The target is thioredoxin from Actinomycetes: MSTIDVTEDTFEATVSEGTVFVDAWASWCGPCRQFAPVYEKVSEAHPDVTFAKLDTEANQGLAAALEIQAIPTLMAFRDGILVFRNAGALPEAAFADLVDQVKALDMDEVRRQIEQQQAGE

The starting nanobody, numbered sequentially along its chain, is: QLQLQESGPGLVKPSETLSLTCTVSGGSDGNSLYQDGWIRQPPGKGLEWIGHIVLGDIAFYEPSLENRVTISVDTSKNQFSLKLSSVTAADTAVYYCARHNFFLNLEHRGQGTLVTVSS

Backbone model:
């Protein structure tokens, strides 16, 4: 079991550090059921990454706060910073590539660009 | 400063393929976690999303256009493109290319280019 469930109570702590993916799903969602084995399989190749699942039916307040309007929605975080979001599932090869790209982000550079944007305003 | 510029023919005959290229310049890094896409504004109407591409090769399209639209990327030229086949007068619009940066929560948009579909 390489994936974990996240809830309203655990979400912030879960995404705050490291590399974290969140799969927002619901049991009635056909595309979500098709994506779940892809998400699980890729998670097994990356024990250094947290693969969280957010049941939007069980966590409706959080789903609303995250503005989830379509499922599946896939989000990626590096050190608490949202670095990727897409409504819709990804094929296995694309998701594996996304994980590699998120892990390869230079977070010092990301933070510098965020600071530069804020200073320029 | 990141800049986006649309290019391509401004006049396309009905039933032919509309083809536009967006050239991205002034960017600073090799970060590939952005979303490149196309929107349009038909005369007298609001903005319509056409589609976007993520990870350089995974495309999502407006369902009503899905059978006619292709977005592709040429990373070696810092370009992405739009092809819309079998055009009609309804496809006359100002077309904009755009890039969305997730961690800056910022969209850069081109100046727009008018494409007229006419005999």
């Amino acid at each position: 079991m390489s994936t974990i469930d996240v809830t309203e109570d655990t979400f912030e702590a879960t995404v705050s550090e490291g590399t974290v993916f969140v799969d927002a799903w619901a049991s009635w969602c056909g595309p979500c059921r098709q994506f779940a084995p892809v998400y699980e399989k890729v998670s097994e190749a990356h024990p250094d990454v947290t693969f969280a699942k957010l049941d939007t039916e069980a966590n409706q307040g959080l789903a609303a706060a995250l503005e989830i309007q379509a499922i599946p929605t896939l989000m990626a975080f590096r050190d608490g910073i949202l670095v990727f979001r897409n409504a819709g599932a990804l094929p296995e090869a694309a998701f594996a590539d996304l994980v590699d790209q998120v892990k390869a982000l230079d977070m010092d550079e990301v933070r510098r660009q965020i600071e530069q944007q804020q200073a320029g305003e | 400063q990141l800049q986006l510029q649309e290019s391509g023919p401004g006049l396309v005959k009905p039933s032919e393929t509309l083809s536009l290229t967006c050239t991205v310049s002034g960017g600073s890094d090799g970060n590939s976690l952005y979303q490149d896409g196309w929107i349009r504004q038909p005369p007298g109407k609001g903005l319509e999303w056409i589609g976007h591409i993520v990870l350089g090769d995974i495309a999502f399209y407006e369902p009503s256009l899905e059978n006619r639209v292709t977005i592709s990327v040429d990373t070696s030229k810092n370009q992405f493109s739009l092809k819309l086949s079998s055009v009609t007068a309804a496809d006359t619009a100002v077309y904009y290319c755009a890039r969305h940066n997730f961690f800056l929560n910022l969209e850069h948009r081109g100046q727009g280019t008018l494409v007229t579909v006419s005999s």

Every structure and binding outcome here is a computational prediction, not a measurement.

Is N31S, in the binder's CDR1, a mutation to keep, cut or treat with indifference? Indifference: predicted binding is flat, and the starting design remains the template. N31 only grazes target L105, while serine hydrogen-bonds to the target's D106 backbone and Q113, with no evident benefit.

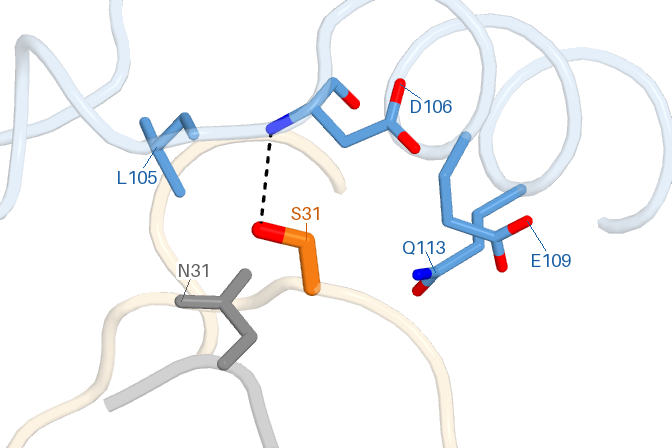
N31S is shown with the old side chain gray, the new one orange, and target L105, D106, E109 and Q113 blue. Here and below, any dashes link polar atoms that lie close in one sampled model; the text follows the consensus of the predictions, so the two can differ.

Does F60H, in CDR2, make the nanobody bind better? No, it is predicted to bind far worse. F60 rests against target N86, G88 and L90. The smaller, more polar histidine may cover this patch poorly, but the variant cannot be placed reliably, so its contacts are unknown.

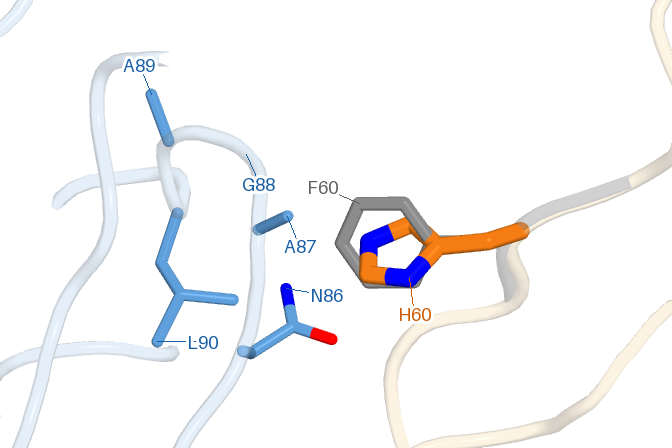
F60H is laid onto the earlier pose, beside target N86 through L90.

How does the V54S and F60W variant compare with the template? Its predicted affinity falls short. In CDR2, serine gives up valine's hydrophobic contact with target F84. Tryptophan keeps target N86 and L90 and hydrogen-bonds to the A87 backbone, but leaves G88, while binder L55 loses target A94. Either mutation could be responsible.

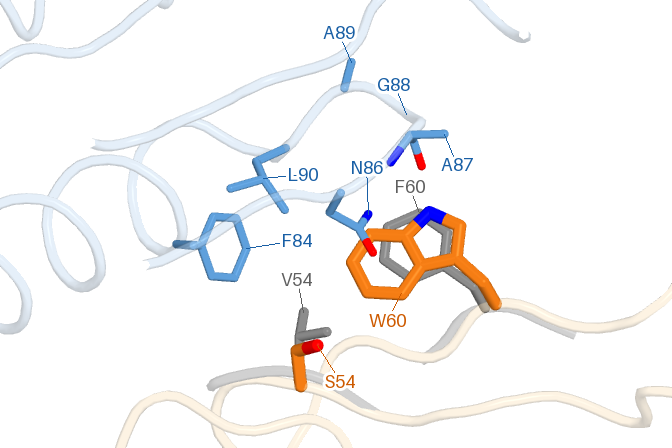
V54S and F60W appear with target F84 and N86 through L90.

Is F103A, in CDR3, a gain, a loss or neutral? A predicted gain, and it becomes the template. Phenylalanine lies against target V110, Q113 and I114, whereas alanine only brushes I81, L82, V83, V110 and I114. Binder I58 also gains target L90, so removing the ring may let the nanobody settle better elsewhere.

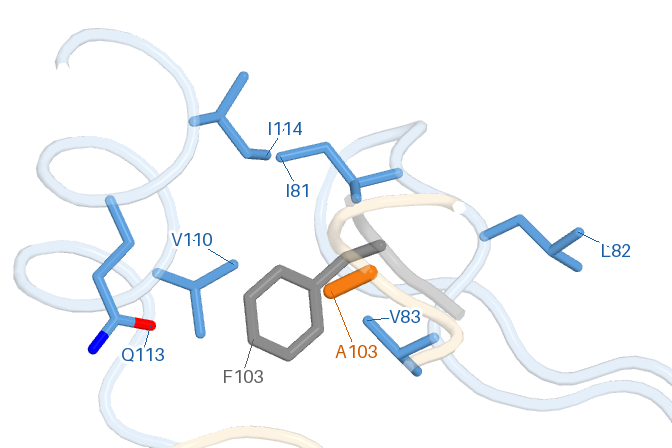
F103A appears with target I81, L82, V83, V110, Q113 and I114.

What is the binding outcome of L33F with L55W? A large predicted reduction. In CDR1, residue 33 moves from target F84 and Q101 to V110 and Q113. In CDR2, tryptophan spreads beyond leucine's partner, target L98, onto F84, Q101, V102 and L105. The pose shifts, drawing binder I58 off target L90 and A94, and binder F60 off target G88. The added bulk seems not to fit the original arrangement.

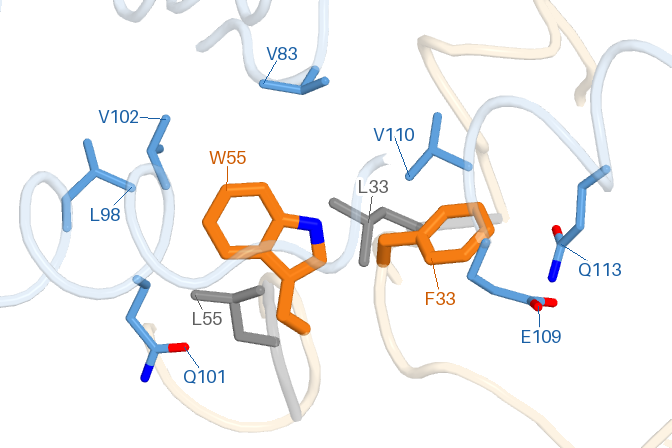
L33F and L55W appear near target L98, Q101, V110 and Q113, with the old binder laid onto the new pose.

Should F60D with F102Y be kept or cut, or does it not matter? Cut; modelled binding worsens sharply. Aspartate abandons F60's patch and merely skims target A87. In CDR3, tyrosine retains F102's contacts with target V83 and R85 but loses F84. Both mutations sacrifice hydrophobic contact, and their effects cannot be separated.

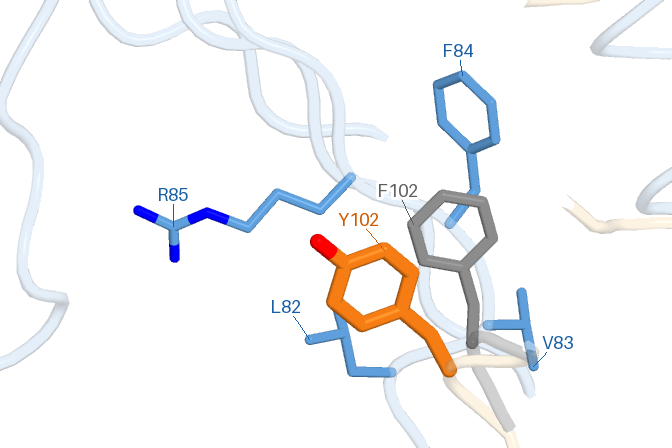
F102Y appears with target L82 through R85.

Do F60Y and L104N together improve binding? No, predicted binding stays about the same, and the template stands. Tyrosine hydrogen-bonds to target N86 but leaves G88 and L90. In CDR3, L104's contacts with target Q113, I114 and Q117 give way to a hydrogen bond to Q113. New CDR1 hydrogen bonds may help offset the lost packing.

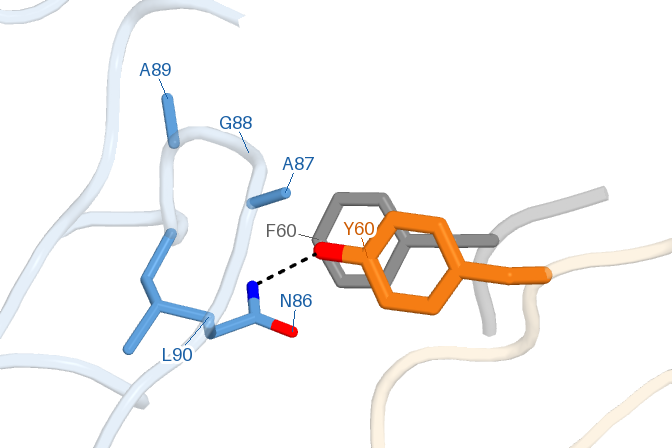
F60Y appears with target N86 through L90.

How does S32V with Q35S measure up against the template? It outperforms it in predicted affinity, and both CDR1 mutations carry forward. Valine, like serine, lightly touches target L105 and Q113, and it also grazes V110. Residue 35 loses faint contact with target R85 and N86. These small differences do not explain the gain.

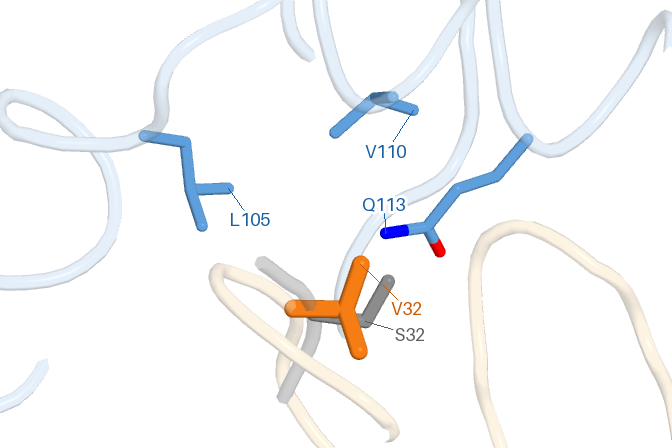
S32V appears with target L105, V110 and Q113.

Would you call G30S with I58V a gain, a loss or neutral? A computed gain, and both join the template. Residue 30, in CDR1, has no lasting target contact before or after. In CDR2, valine keeps isoleucine's contacts with target L90 and P91 but loses A94. The contacts offer no clear reason for the result.

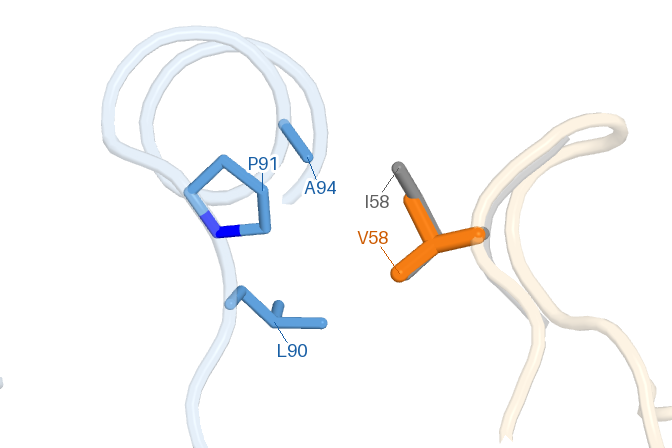
I58V appears with target L90, P91 and A94.

What happens to binding with L55Y and F60R? It is predicted to fall steeply. Tyrosine keeps L55's partners, target A94 and L98, and adds hydrogen bonds to D97 and Q101. Arginine, however, trades F60's patch for target A87, and binder V54 loses target F84. The new polar contacts apparently cannot make up for the disturbed packing.

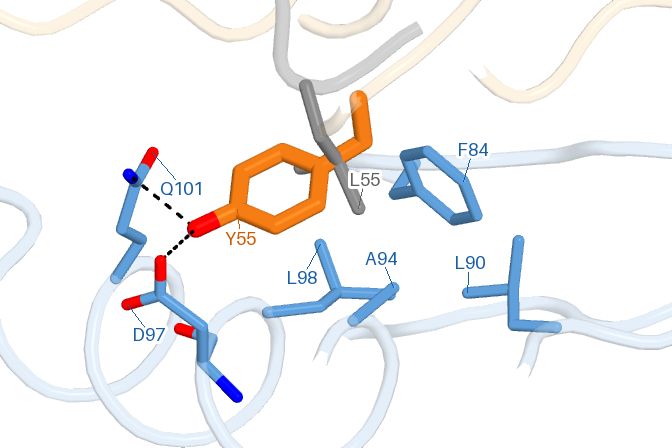
L55Y appears with target A94, D97, L98 and Q101.

What is your call on F60W alone: keep, cut or indifferent? Cut; predicted binding is far worse. Tryptophan now meets target G88 and A89, losing N86 and L90, and binder F102 loses target R85. Aromatic character is evidently not enough, and the double ring is probably too large.

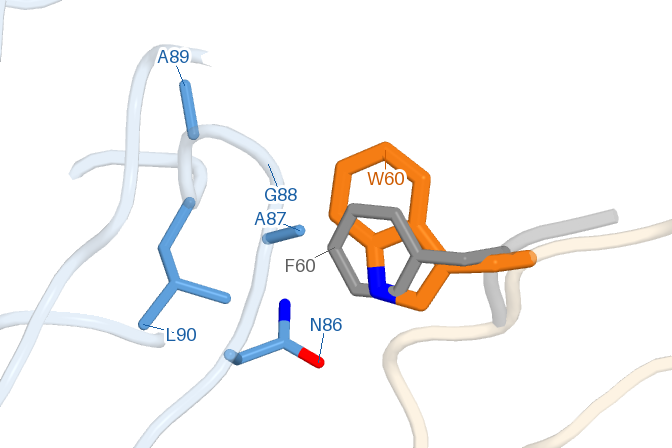
F60W appears with target N86 through L90.

Does V32M strengthen binding? No, computed binding hardly changes, so valine stays. Where valine grazes target L105, the longer methionine reaches V110 and Q113, and binder L33 gains target L105. Extra contact here seems to add little.

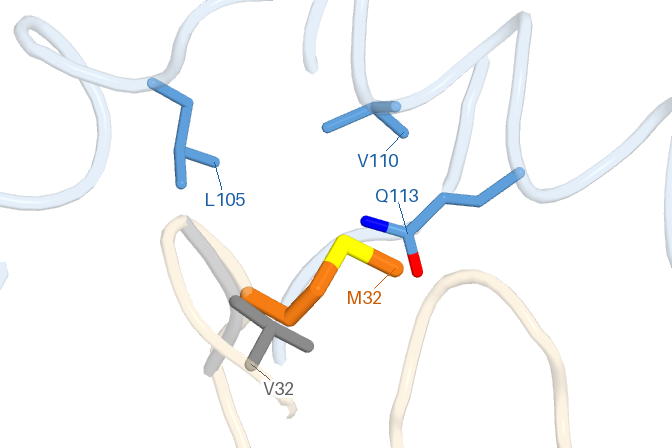
V32M appears with target L105, V110 and Q113.

Where does L33T with F102E stand relative to the template? It falls short in predicted affinity. Threonine exchanges L33's contacts with target F84 and Q101 for L105. Glutamate keeps F102's partners and adds target L82, but a charged group may be a poor substitute for a ring on this largely hydrophobic strand. Binder N31 also loses target D106. The round isolates neither mutation.

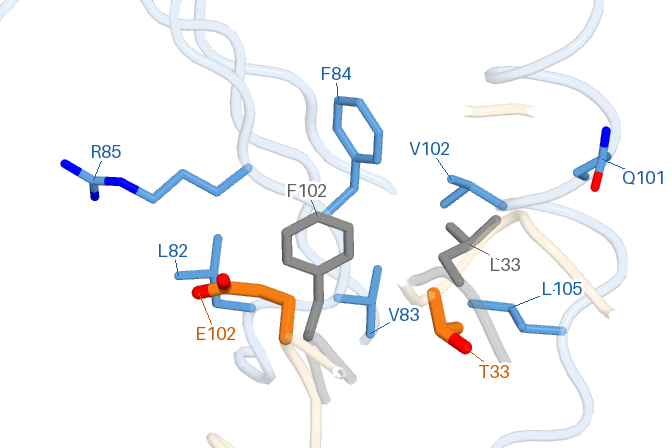
L33T and F102E appear with target L82 through R85, Q101, V102 and L105.

Is F102I with L104S a gain, a loss or neutral? A large predicted loss. Isoleucine keeps target F84 but loses V83 and R85. Serine keeps target I114 but loses Q113 and the hydrogen bond to Q117. The smaller side chains probably leave CDR3 covering too little of the strand and helix.

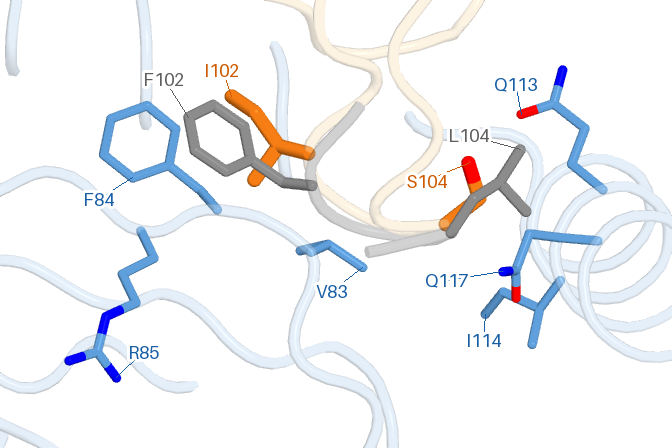
F102I and L104S appear with target V83 through R85, Q113, I114 and Q117.

What is the outcome of N31T with F60M? A large reduction in modelled binding. Threonine loses N31's hydrogen bond to the target's D106 backbone and only brushes L105 and V110. Methionine holds target N86 but not G88 or L90. A flexible chain may replace a flat ring poorly, though either mutation could contribute.

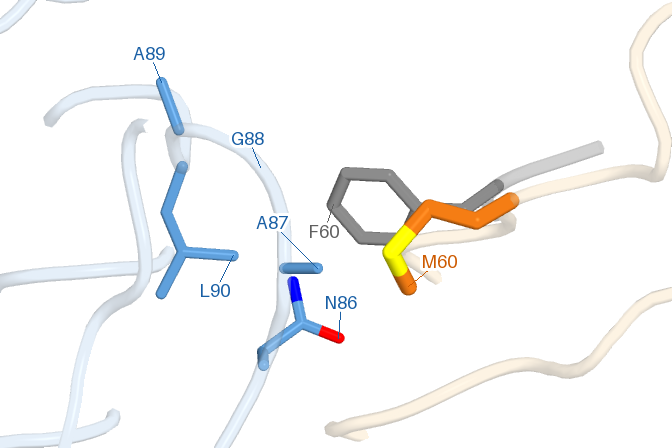
F60M appears with target N86 through L90.

Would you keep N31S with L55G, cut it or be indifferent? Cut; predicted binding worsens greatly. Residue 31 still hydrogen-bonds to target D106, but glycine has no side chain to reach L55's partners, target A94 and L98. Binder F60 also loses target G88, and binder F102 loses target R85. Since N31S alone is neutral on an earlier template, L55G is the likelier cause.

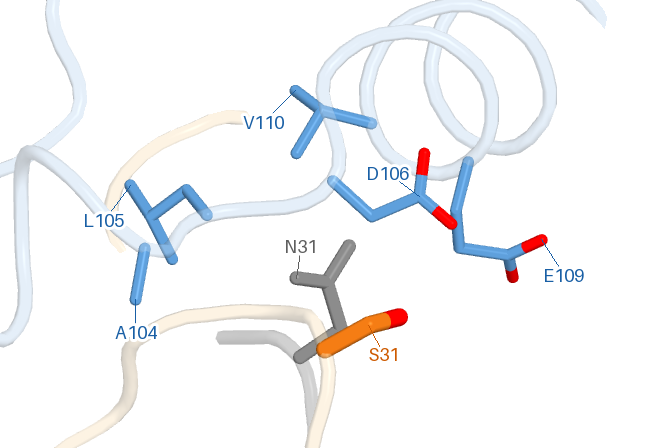
N31S appears with target A104, L105, D106, E109 and V110.

The best design carries G30S, S32V, Q35S, I58V and F103A. Its interface is confidently modelled, and it is predicted to bind far better than the start: QLQLQESGPGLVKPSETLSLTCTVSGGSDSNVLYSDGWIRQPPGKGLEWIGHIVLGDVAFYEPSLENRVTISVDTSKNQFSLKLSSVTAADTAVYYCARHNFALNLEHRGQGTLVTVSS

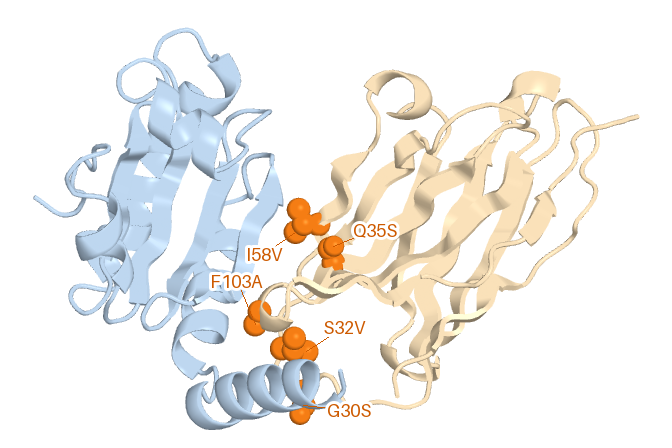
The final complex shows the target pale blue, the binder pale orange and the side chains that differ from the start as orange spheres.

The predictions favor a binder with closely fitted hydrophobic side chains. Binder F60 covers target N86, G88 and L90, and binder F102 lies along target V83 through R85. Binder leucines 33, 55 and 104 meet the target's helices at Q101, at A94 and L98, and at Q113 and I114, respectively. Binder valines 54 and 58 touch target F84 and the loop at L90 and P91, while binder N31 and H52 hydrogen-bond to target D106 and N86. Alanine is favored over phenylalanine at binder position 103.

The predictions argue against replacing F60, where only the similarly shaped tyrosine, paired with L104N, holds level. They also disfavor enlarging or removing the L55 side chain and replacing L33 or F102, although that evidence comes from paired mutations. Added contacts or hydrogen bonds do not by themselves ensure better predicted binding.